# Shaping a nanobody against a freshwater metagenome protein

The most distinctive residue of this site is a glycine, which has no side chain and leaves its loop's backbone open to approach. The target is an unannotated protein from a freshwater metagenome, or possibly one domain of it, and the binder is a nanobody.

Target: MAPVQVRGIPVAEAFEPYLLDLVKKFKKAGIRADIDTSDDRMQKKIRNAQLEKIPYMMIVGEDDQKAGTVSFRYRNGDQKNGINVDQAIEEILLAIKNRTQI

Starting nanobody: EVQLVESGGGLVQAGGSLGLSCSASGLTDEIWYMGWYRQAPGKQREFVARILDVGDIYYADTVKGRFTISRDNAKNTVYLQMNSLKPEDTAVYYCSSRLFTGPQYWGQGTLVTVSS

In silico complex, binder last:
Amino acid sequence: MAPVQVRGIPVAEAFEPYLLDLVKKFKKAGIRADIDTSDDRMQKKIRNAQLEKIPYMMIVGEDDQKAGTVSFRYRNGDQKNGINVDQAIEEILLAIKNRTQI
Amino acid sequence: EVQLVESGGGLVQAGGSLGLSCSASGLTDEIWYMGWYRQAPGKQREFVARILDVGDIYYADTVKGRFTISRDNAKNTVYLQMNSLKPEDTAVYYCSSRLFTGPQYWGQGTLVTVSS
Repeated sequence: MAPVQVRGIPVAEAFEPYLLDLVKKFKKAGIRADIDTSDDRMQKKIRNAQLEKIPYMMIVGEDDQKAGTVSFRYRNGDQKNGINVDQAIEEILLAIKNRTQI
Repeated sequence: EVQLVESGGGLVQAGGSLGLSCSASGLTDEIWYMGWYRQAPGKQREFVARILDVGDIYYADTVKGRFTISRDNAKNTVYLQMNSLKPEDTAVYYCSSRLFTGPQYWGQGTLVTVSS
């Protein structure tokens, strides 16, 4: 199995439906994406994604849901918030093509 | 309240070494990462080094091979060993941290001056 590139991590159960919709959009664009819907604490979900070397953790809250945007924590600890979804997809596809880390 | 307190700044000759430390207190969640940024006069604050809770370490290209970040998890303390210092390393060095939840936190900064 090819490794996951984008992992959705819900901060609360209420945001799982929005994250699932985002994961579908990312998959349709050719990005390997999944979601962590386990009962684990957020700290463990983030830690597991880091140990799996997943480059993009997709973490969204109320502001993203209301605005229709997406937010990321990157493997290196950087963070970008409130990104347009289509722009985020384009950025990640370009990074994958260039085999660069964000 | 979350507080980051730096120490170890000072004046050092080019080619010398200096160690910084930063302790975190008042935590409301587990620490995701701790690290260092710096700001030279008239310049923007720039990333120096970061250590994540899983142990991964990242350095800015300008300090790789000269600076070493480490931590003591029992003390919630991060260290920056700076070797082969250059005048260009002169800056206020800021400790920074992010918990798994919440904003990025900053210390007050400690001045490092590297003279020729």

The glycine is target G77, in a stretch from R73 to Q79. The site also includes a helical face running from M42 to L51. Numbering is sequential along each chain, not by an antibody scheme.

All structures here are predicted, and every effect comes from comparing modelled interfaces, not from measurement. Each mutant is made from the best design so far, called the parent. Swapped positions always belong to the binder, and the residues they contact to the target.

## L to F at position 52

In CDR2, L52 rests against target N76. The mutant's predicted engagement with the target intensifies, and it becomes the parent.

F52 reaches Q50 and G77 as well as N76, while binder W32 gains contact with M57. The broad ring probably spans the gap between helix and loop better than leucine.

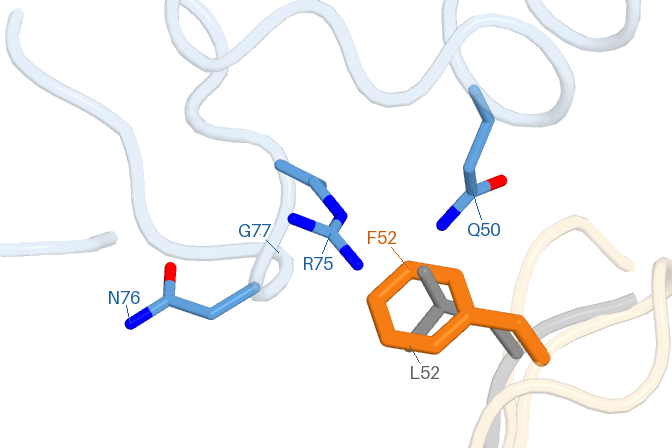
L to F at position 52 beside target Q50, N76 and G77, with the old side chain gray, the new one orange and target residues blue. Throughout, dashed lines are the polar contacts of just the one model drawn; the description keeps to bonds found in a majority of the models.

## R to K at position 50, F to M at 52, L to S at 99

Binder R50 hydrogen-bonds to the N76 backbone, lies against G77 and forms a salt bridge with D78. F52 touches Q50, N76 and G77, while L99 grazes R73. With these swaps, the binder is predicted to underperform the parent.

K50 keeps the polar links but leaves G77, M52 loses Q50, and S99 makes no lasting contact. Replacing flat groups with flexible chains may loosen the packing.

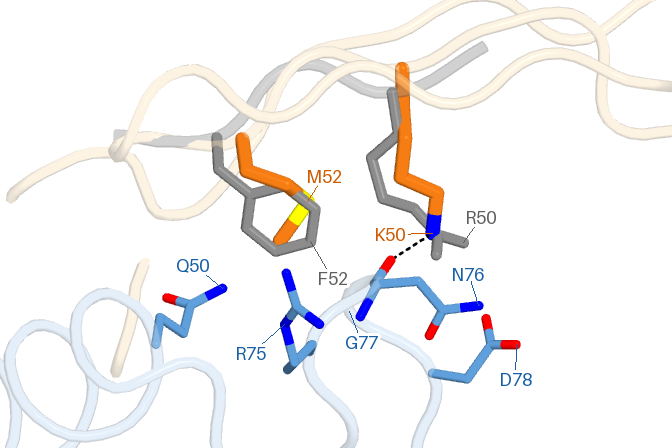
R to K at 50 and F to M at 52, near target Q50, N76, G77 and D78.

## W to Q at position 32, V to Y at 54, F to Q at 100

W32, in CDR1, contacts I46, M57, R73 and G77 and hydrogen-bonds to Q50. V54 touches R47, Q50 and L51. F100, in CDR3, covers Q43, I46 and R47, its backbone bonding to R73. The short version: likely much worse binding.

The model finds no convincing docked arrangement. Trading both aromatics for glutamine plausibly strips away too much nonpolar surface.

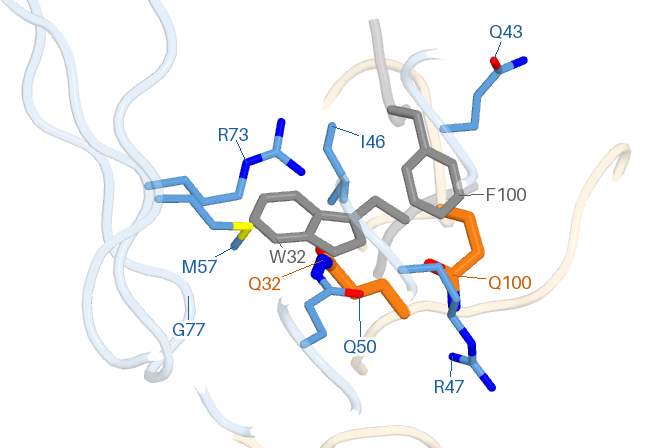
W to Q at 32 and F to Q at 100, around target Q43, I46, R73 and G77.

## D to T at position 29, F to D at 100, T to R at 101

D29 hydrogen-bonds to target Q43, F100 lies along the helix, and T101 brushes M42, Q43 and R73. Together these swaps greatly weaken the predicted interaction.

T29 loses its bond and R101 settles against M42. D100 gains a salt bridge with R47 but abandons I46, suggesting that a charge pair may not repay lost hydrophobic packing.

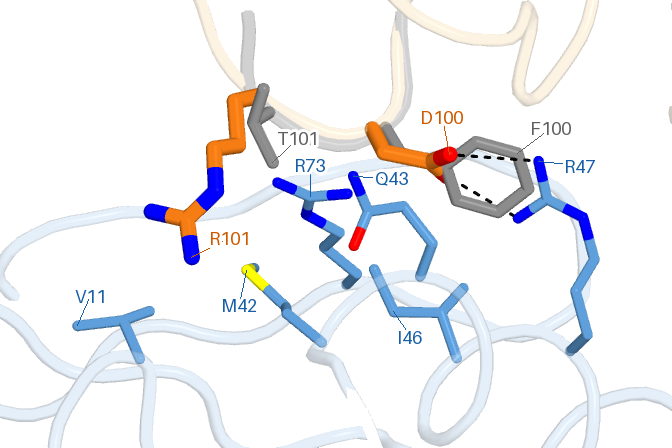
F to D at 100 and T to R at 101, near target M42, Q43, I46 and R47.

## F to M at position 52, D to P at 53, R to Y at 98

F52 spans helix and loop, D53 pairs with target R47, and R98 hydrogen-bonds to Q79. In the model, the combination hurts badly.

Y98 keeps the Q79 bond, but M52 loses Q50, which P53 now touches. Both P53 and binder E30 lack the parent's salt bridges to R47. Leaving that arginine unpaired may outweigh the extra packing binder F100 acquires.

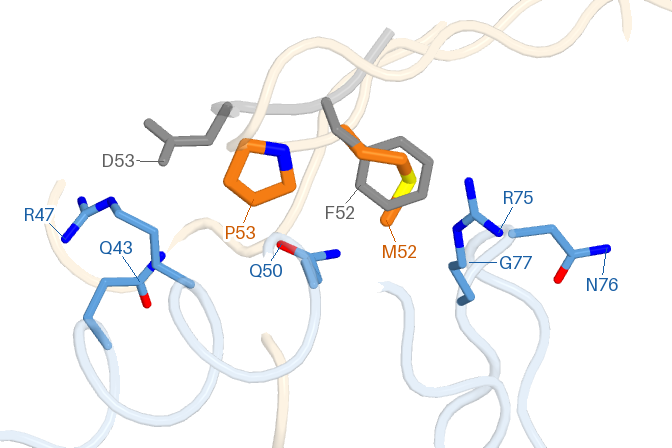
F to M at 52 and D to P at 53, near target R47, Q50 and N76.

## R to Q at position 98, T to K at 101

R98 bonds to target Q79, and T101 only skims M42, Q43 and R73. Predicted binding is better than the parent's, so both swaps carry forward.

Q98 preserves the bond and K101 lies against M42. Binder E30 gains a salt bridge with R41, and W32 packs against Q50. Lysine's longer chain may reach nonpolar surface that threonine cannot, though neither swap is tested alone.

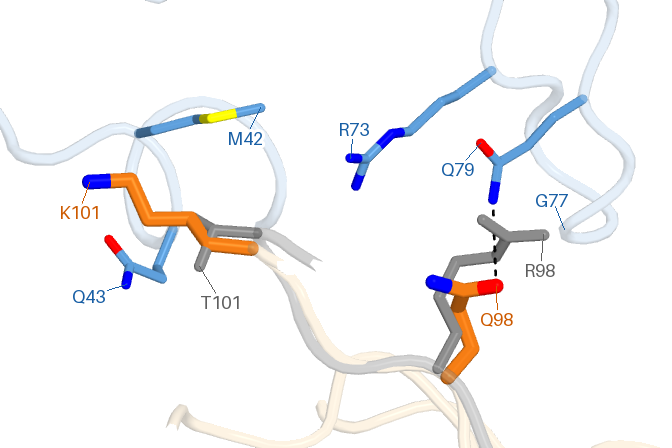
R to Q at 98 and T to K at 101, near target M42, R73 and Q79.

## V to W at position 54, D to G at 56, F to I at 100

V54 touches target R47, Q50 and L51, D56 pairs with K53, and F100 covers Q43, I46 and R47. Engagement likely intensifies, and this mutant becomes the parent.

W54 keeps valine's contacts and adds a hydrogen bond to Q50, while G56 gives up the salt bridge. I100 exchanges R47 for M42 and retains the backbone bond to R73. Binder I31 and D53 now bond to Q43, as D29 lets go of it and E30 releases R47. A closer fit along the helix may explain the gain, which belongs to the set as a whole.

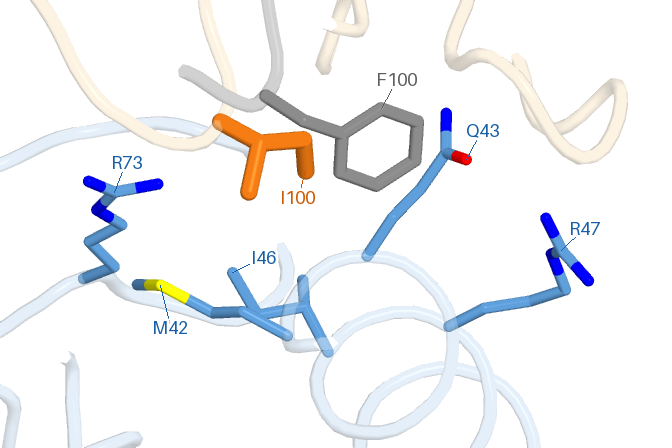
F to I at 100, among target M42, Q43, I46, R47 and R73.

## Y to I at position 58

Y58 hydrogen-bonds to target R75 and leans on N76. With isoleucine in place, the binder appears to match the parent in the model, and the parent stays.

I58 scarcely reaches N76, but binder Y33 and R50 gain bonds to the G77 backbone, which may compensate.

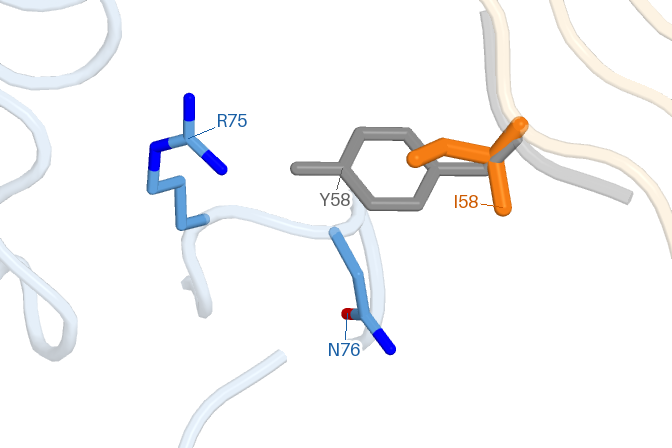
Y to I at 58, beside target R75 and N76.

## R to Y at position 50, Y to R at 58, I to Y at 100

R50 holds target N76, G77 and D78, Y58 meets R75 and N76, and I100 nestles against M42, Q43 and I46. In short, expect far worse binding.

No reliable pose emerges. Y50 cannot form the D78 salt bridge, and R58 would bring positive charge near R75. Either could contribute.

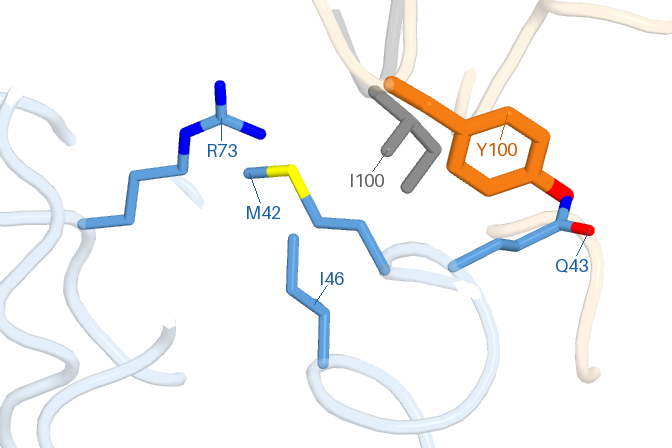
I to Y at 100, overlaid on the parent's pose near target M42, Q43, I46 and R73.

## F to H at position 52, D to S at 53, I to W at 100

F52 touches target Q50, N76 and G77, D53 engages Q43 and R47, and I100 sits on the helix. These swaps sharply weaken the predicted interaction.

The binder's placement becomes uncertain. Serine removes the charge facing R47, histidine is more polar than phenylalanine, and tryptophan may crowd the helix.

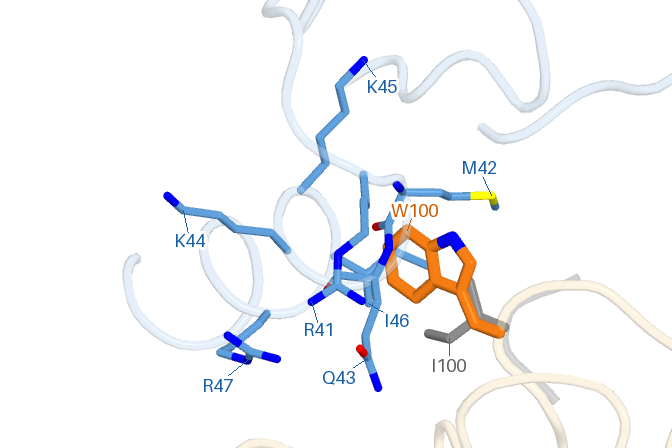
I to W at 100, overlaid on the parent's pose near target M42, Q43, I46 and R47.

## W to F at position 32, Y to K at 33, Y to L at 58

W32 now contacts target I46, Q50, R73, G77 and Q79, with a hydrogen bond to Q50. Y33 lies on G77, and Y58 meets R75 and N76. The change seems to hurt predicted binding severely.

The complex is not modelled with confidence. Altering both rings over G77 may remove much of the cover on that exposed backbone.

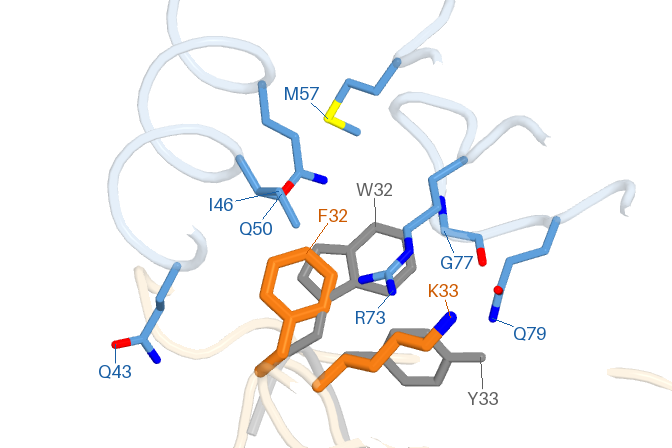
W to F at 32 and Y to K at 33, overlaid on the parent's pose near target I46, Q50 and G77.

## W to Y at position 32, W to K at 54

Both tryptophans pack against and hydrogen-bond to target Q50, and W54 also covers R47 and L51. Computed binding falls far below the parent's.

No trustworthy arrangement is found. Tyrosine may not reproduce the indole's shape and bonding geometry, and lysine could be repelled by R47.

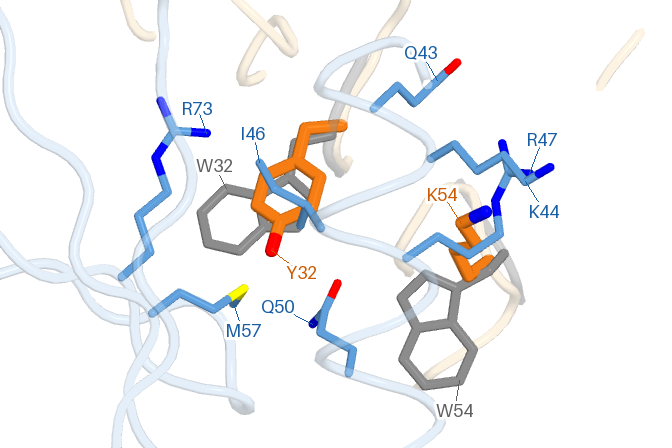
W to Y at 32 and W to K at 54, overlaid on the parent's pose near target I46, R47 and Q50.

## D to E at position 53

D53 touches and hydrogen-bonds to target Q43 and forms a salt bridge with R47. Engagement likely remains steady, and the parent is kept.

E53 loses the hydrogen bond but retains the packing and salt bridge. The charge seems to matter more than the exact chain length.

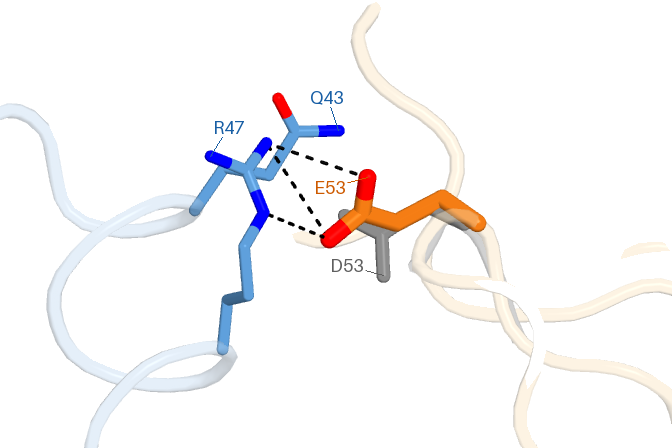
D to E at 53, beside target Q43 and R47.

## R to G at position 50

R50 ties together target N76, G77 and D78. With glycine here, the binder is predicted to fall far short of the parent.

This swap alone leaves no credible pose. The likely cause is loss of the whole side chain that holds the loop, although added backbone flexibility could contribute.

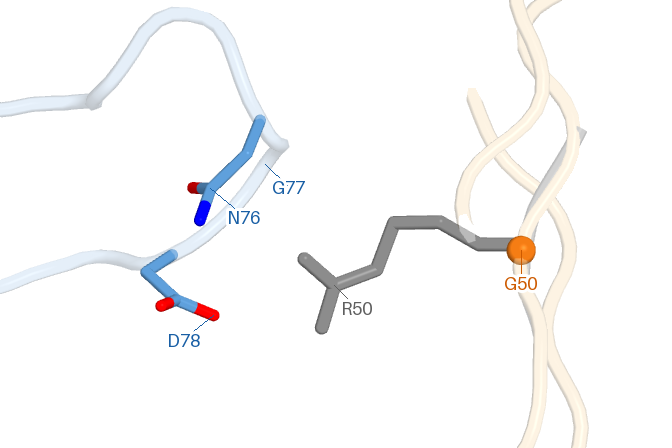
R to G at 50, overlaid on the parent's pose near target N76, G77 and D78.

## D to H at position 53, Y to N at 58, K to M at 101

D53 engages target Q43 and R47, and Y58 meets R75 and N76. K101 touches V11 and M42 and bonds to the V11 backbone. The short version is much poorer predicted binding.

The model cannot place the binder reliably. Histidine lacks the negative charge for R47, and methionine cannot donate lysine's hydrogen bond, so several losses may add up.

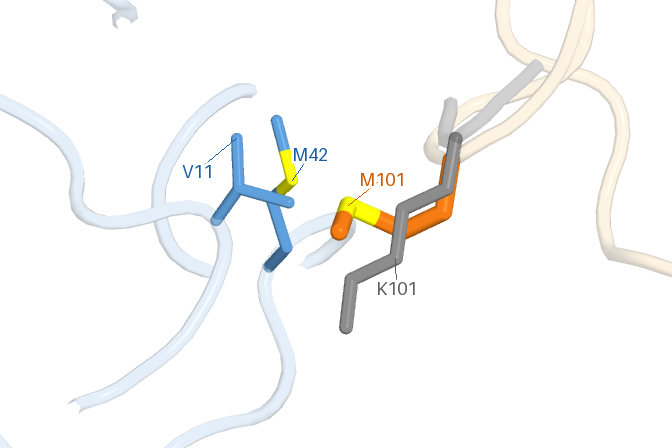
K to M at 101, overlaid on the parent's pose near target V11 and M42.

## I to F at position 31, Y to S at 58

I31 bonds to target Q43 through its backbone, and Y58 contacts R75 and N76. The pair greatly weakens the modelled interaction.

No dependable pose results, and the contacts do not explain why: phenylalanine could keep a backbone bond, and position 58 tolerates isoleucine.

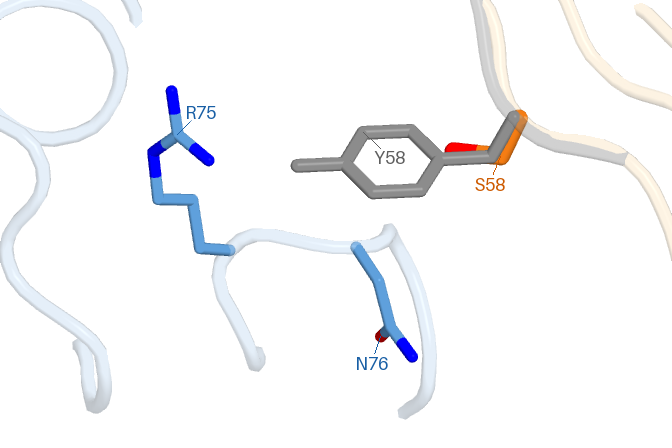
Y to S at 58, overlaid on the parent's pose near target R75 and N76.

## W to I at position 32, Q to T at 98

W32 reaches from target I46 and Q50 across to R73, G77 and Q79, while Q98 bonds to Q79. These swaps seem to hurt heavily in the prediction.

Docking is again uncertain. Isoleucine probably cannot span the same surface, and threonine may fall short of Q79.

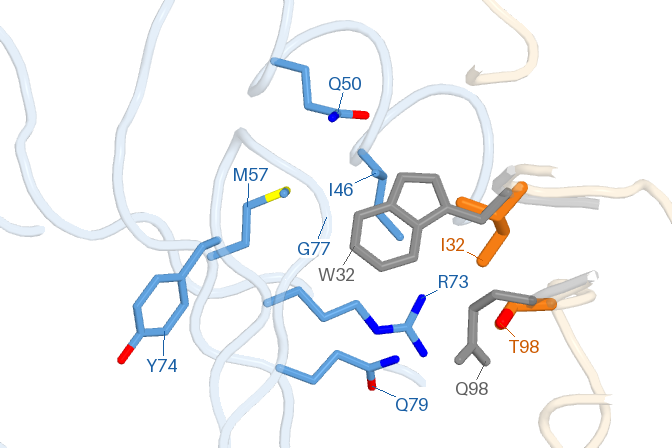
W to I at 32 and Q to T at 98, overlaid on the parent's pose near target I46, Q50, G77 and Q79.

## W to F at position 32

W32 links the target's helix to the G77 region and hydrogen-bonds to Q50. Predicted binding after this swap is far worse than the parent's.

The model settles on no convincing pose, and here position 32 alone is responsible. Aromaticity is apparently insufficient without the indole's breadth, its NH donor, or both.

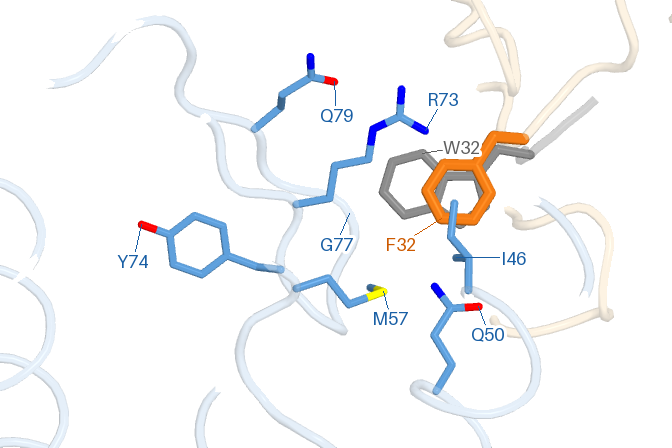
W to F at 32, among target I46, Q50, R73, G77 and Q79.

## F to Y at position 52, Y to W at 58, I to R at 100

F52 touches target Q50, N76 and G77, Y58 meets R75 and N76, and I100 covers M42, Q43 and I46. Predicted engagement fades sharply.

No secure placement appears. The larger rings may crowd N76, while arginine would put positive charge on a nonpolar patch near R47 and R73.

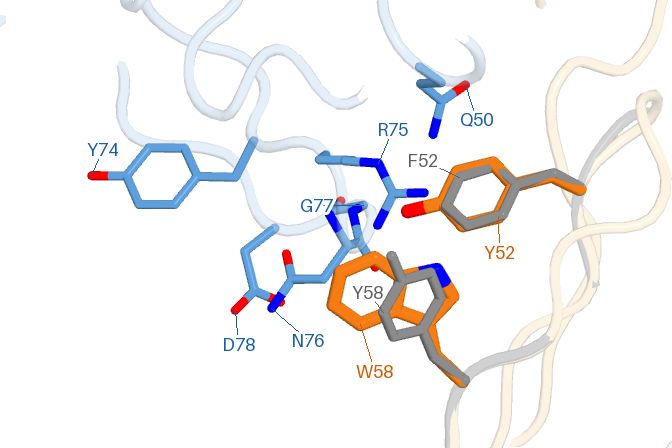
F to Y at 52 and Y to W at 58, overlaid on the parent's pose near target Q50, R75, N76 and G77.

## The resulting design

The best design carries L to F at position 52, V to W at 54, D to G at 56, R to Q at 98, F to I at 100 and T to K at 101. Its interface is confidently modelled, and its predicted binding is far better than the starting nanobody's.

Final nanobody: EVQLVESGGGLVQAGGSLGLSCSASGLTDEIWYMGWYRQAPGKQREFVARIFDWGGIYYADTVKGRFTISRDNAKNTVYLQMNSLKPEDTAVYYCSSQLIKGPQYWGQGTLVTVSS

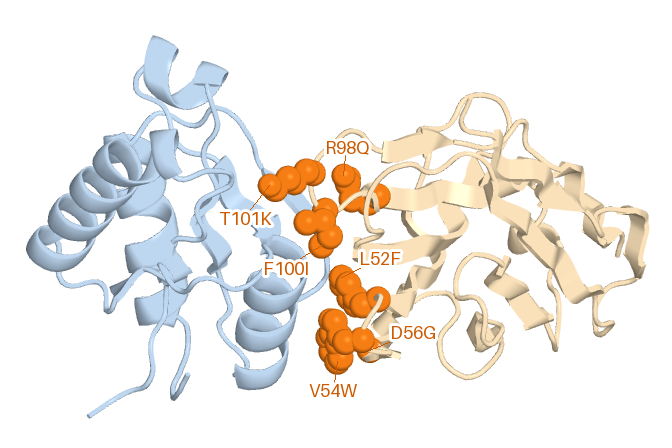
The final complex, with the target pale blue, the binder pale orange and side chains that differ from the start as orange spheres.

## What this target wants

The predictions favor broad, flat side chains around target G77 and Q50. Single swaps give the firmest evidence: tryptophan at binder position 32 and phenylalanine at 52, both spanning helix and loop, and arginine at 50, reaching N76, G77 and D78. At 53, either aspartate or glutamate pairs with target R47. Position 58 accepts tyrosine or isoleucine.

Combined swaps give softer support for binder W54 over target R47, Q50 and L51, a hydrophobic residue such as I100 against M42 and I46, Q98 bonding to Q79, and K101 reaching V11 and M42.

The predictions argue most directly against shrinking binder W32 or stripping R50 of its side chain. Removing the acid at 53, or putting polar, charged or oversized residues at 100, also looks risky, though those changes occur only alongside others.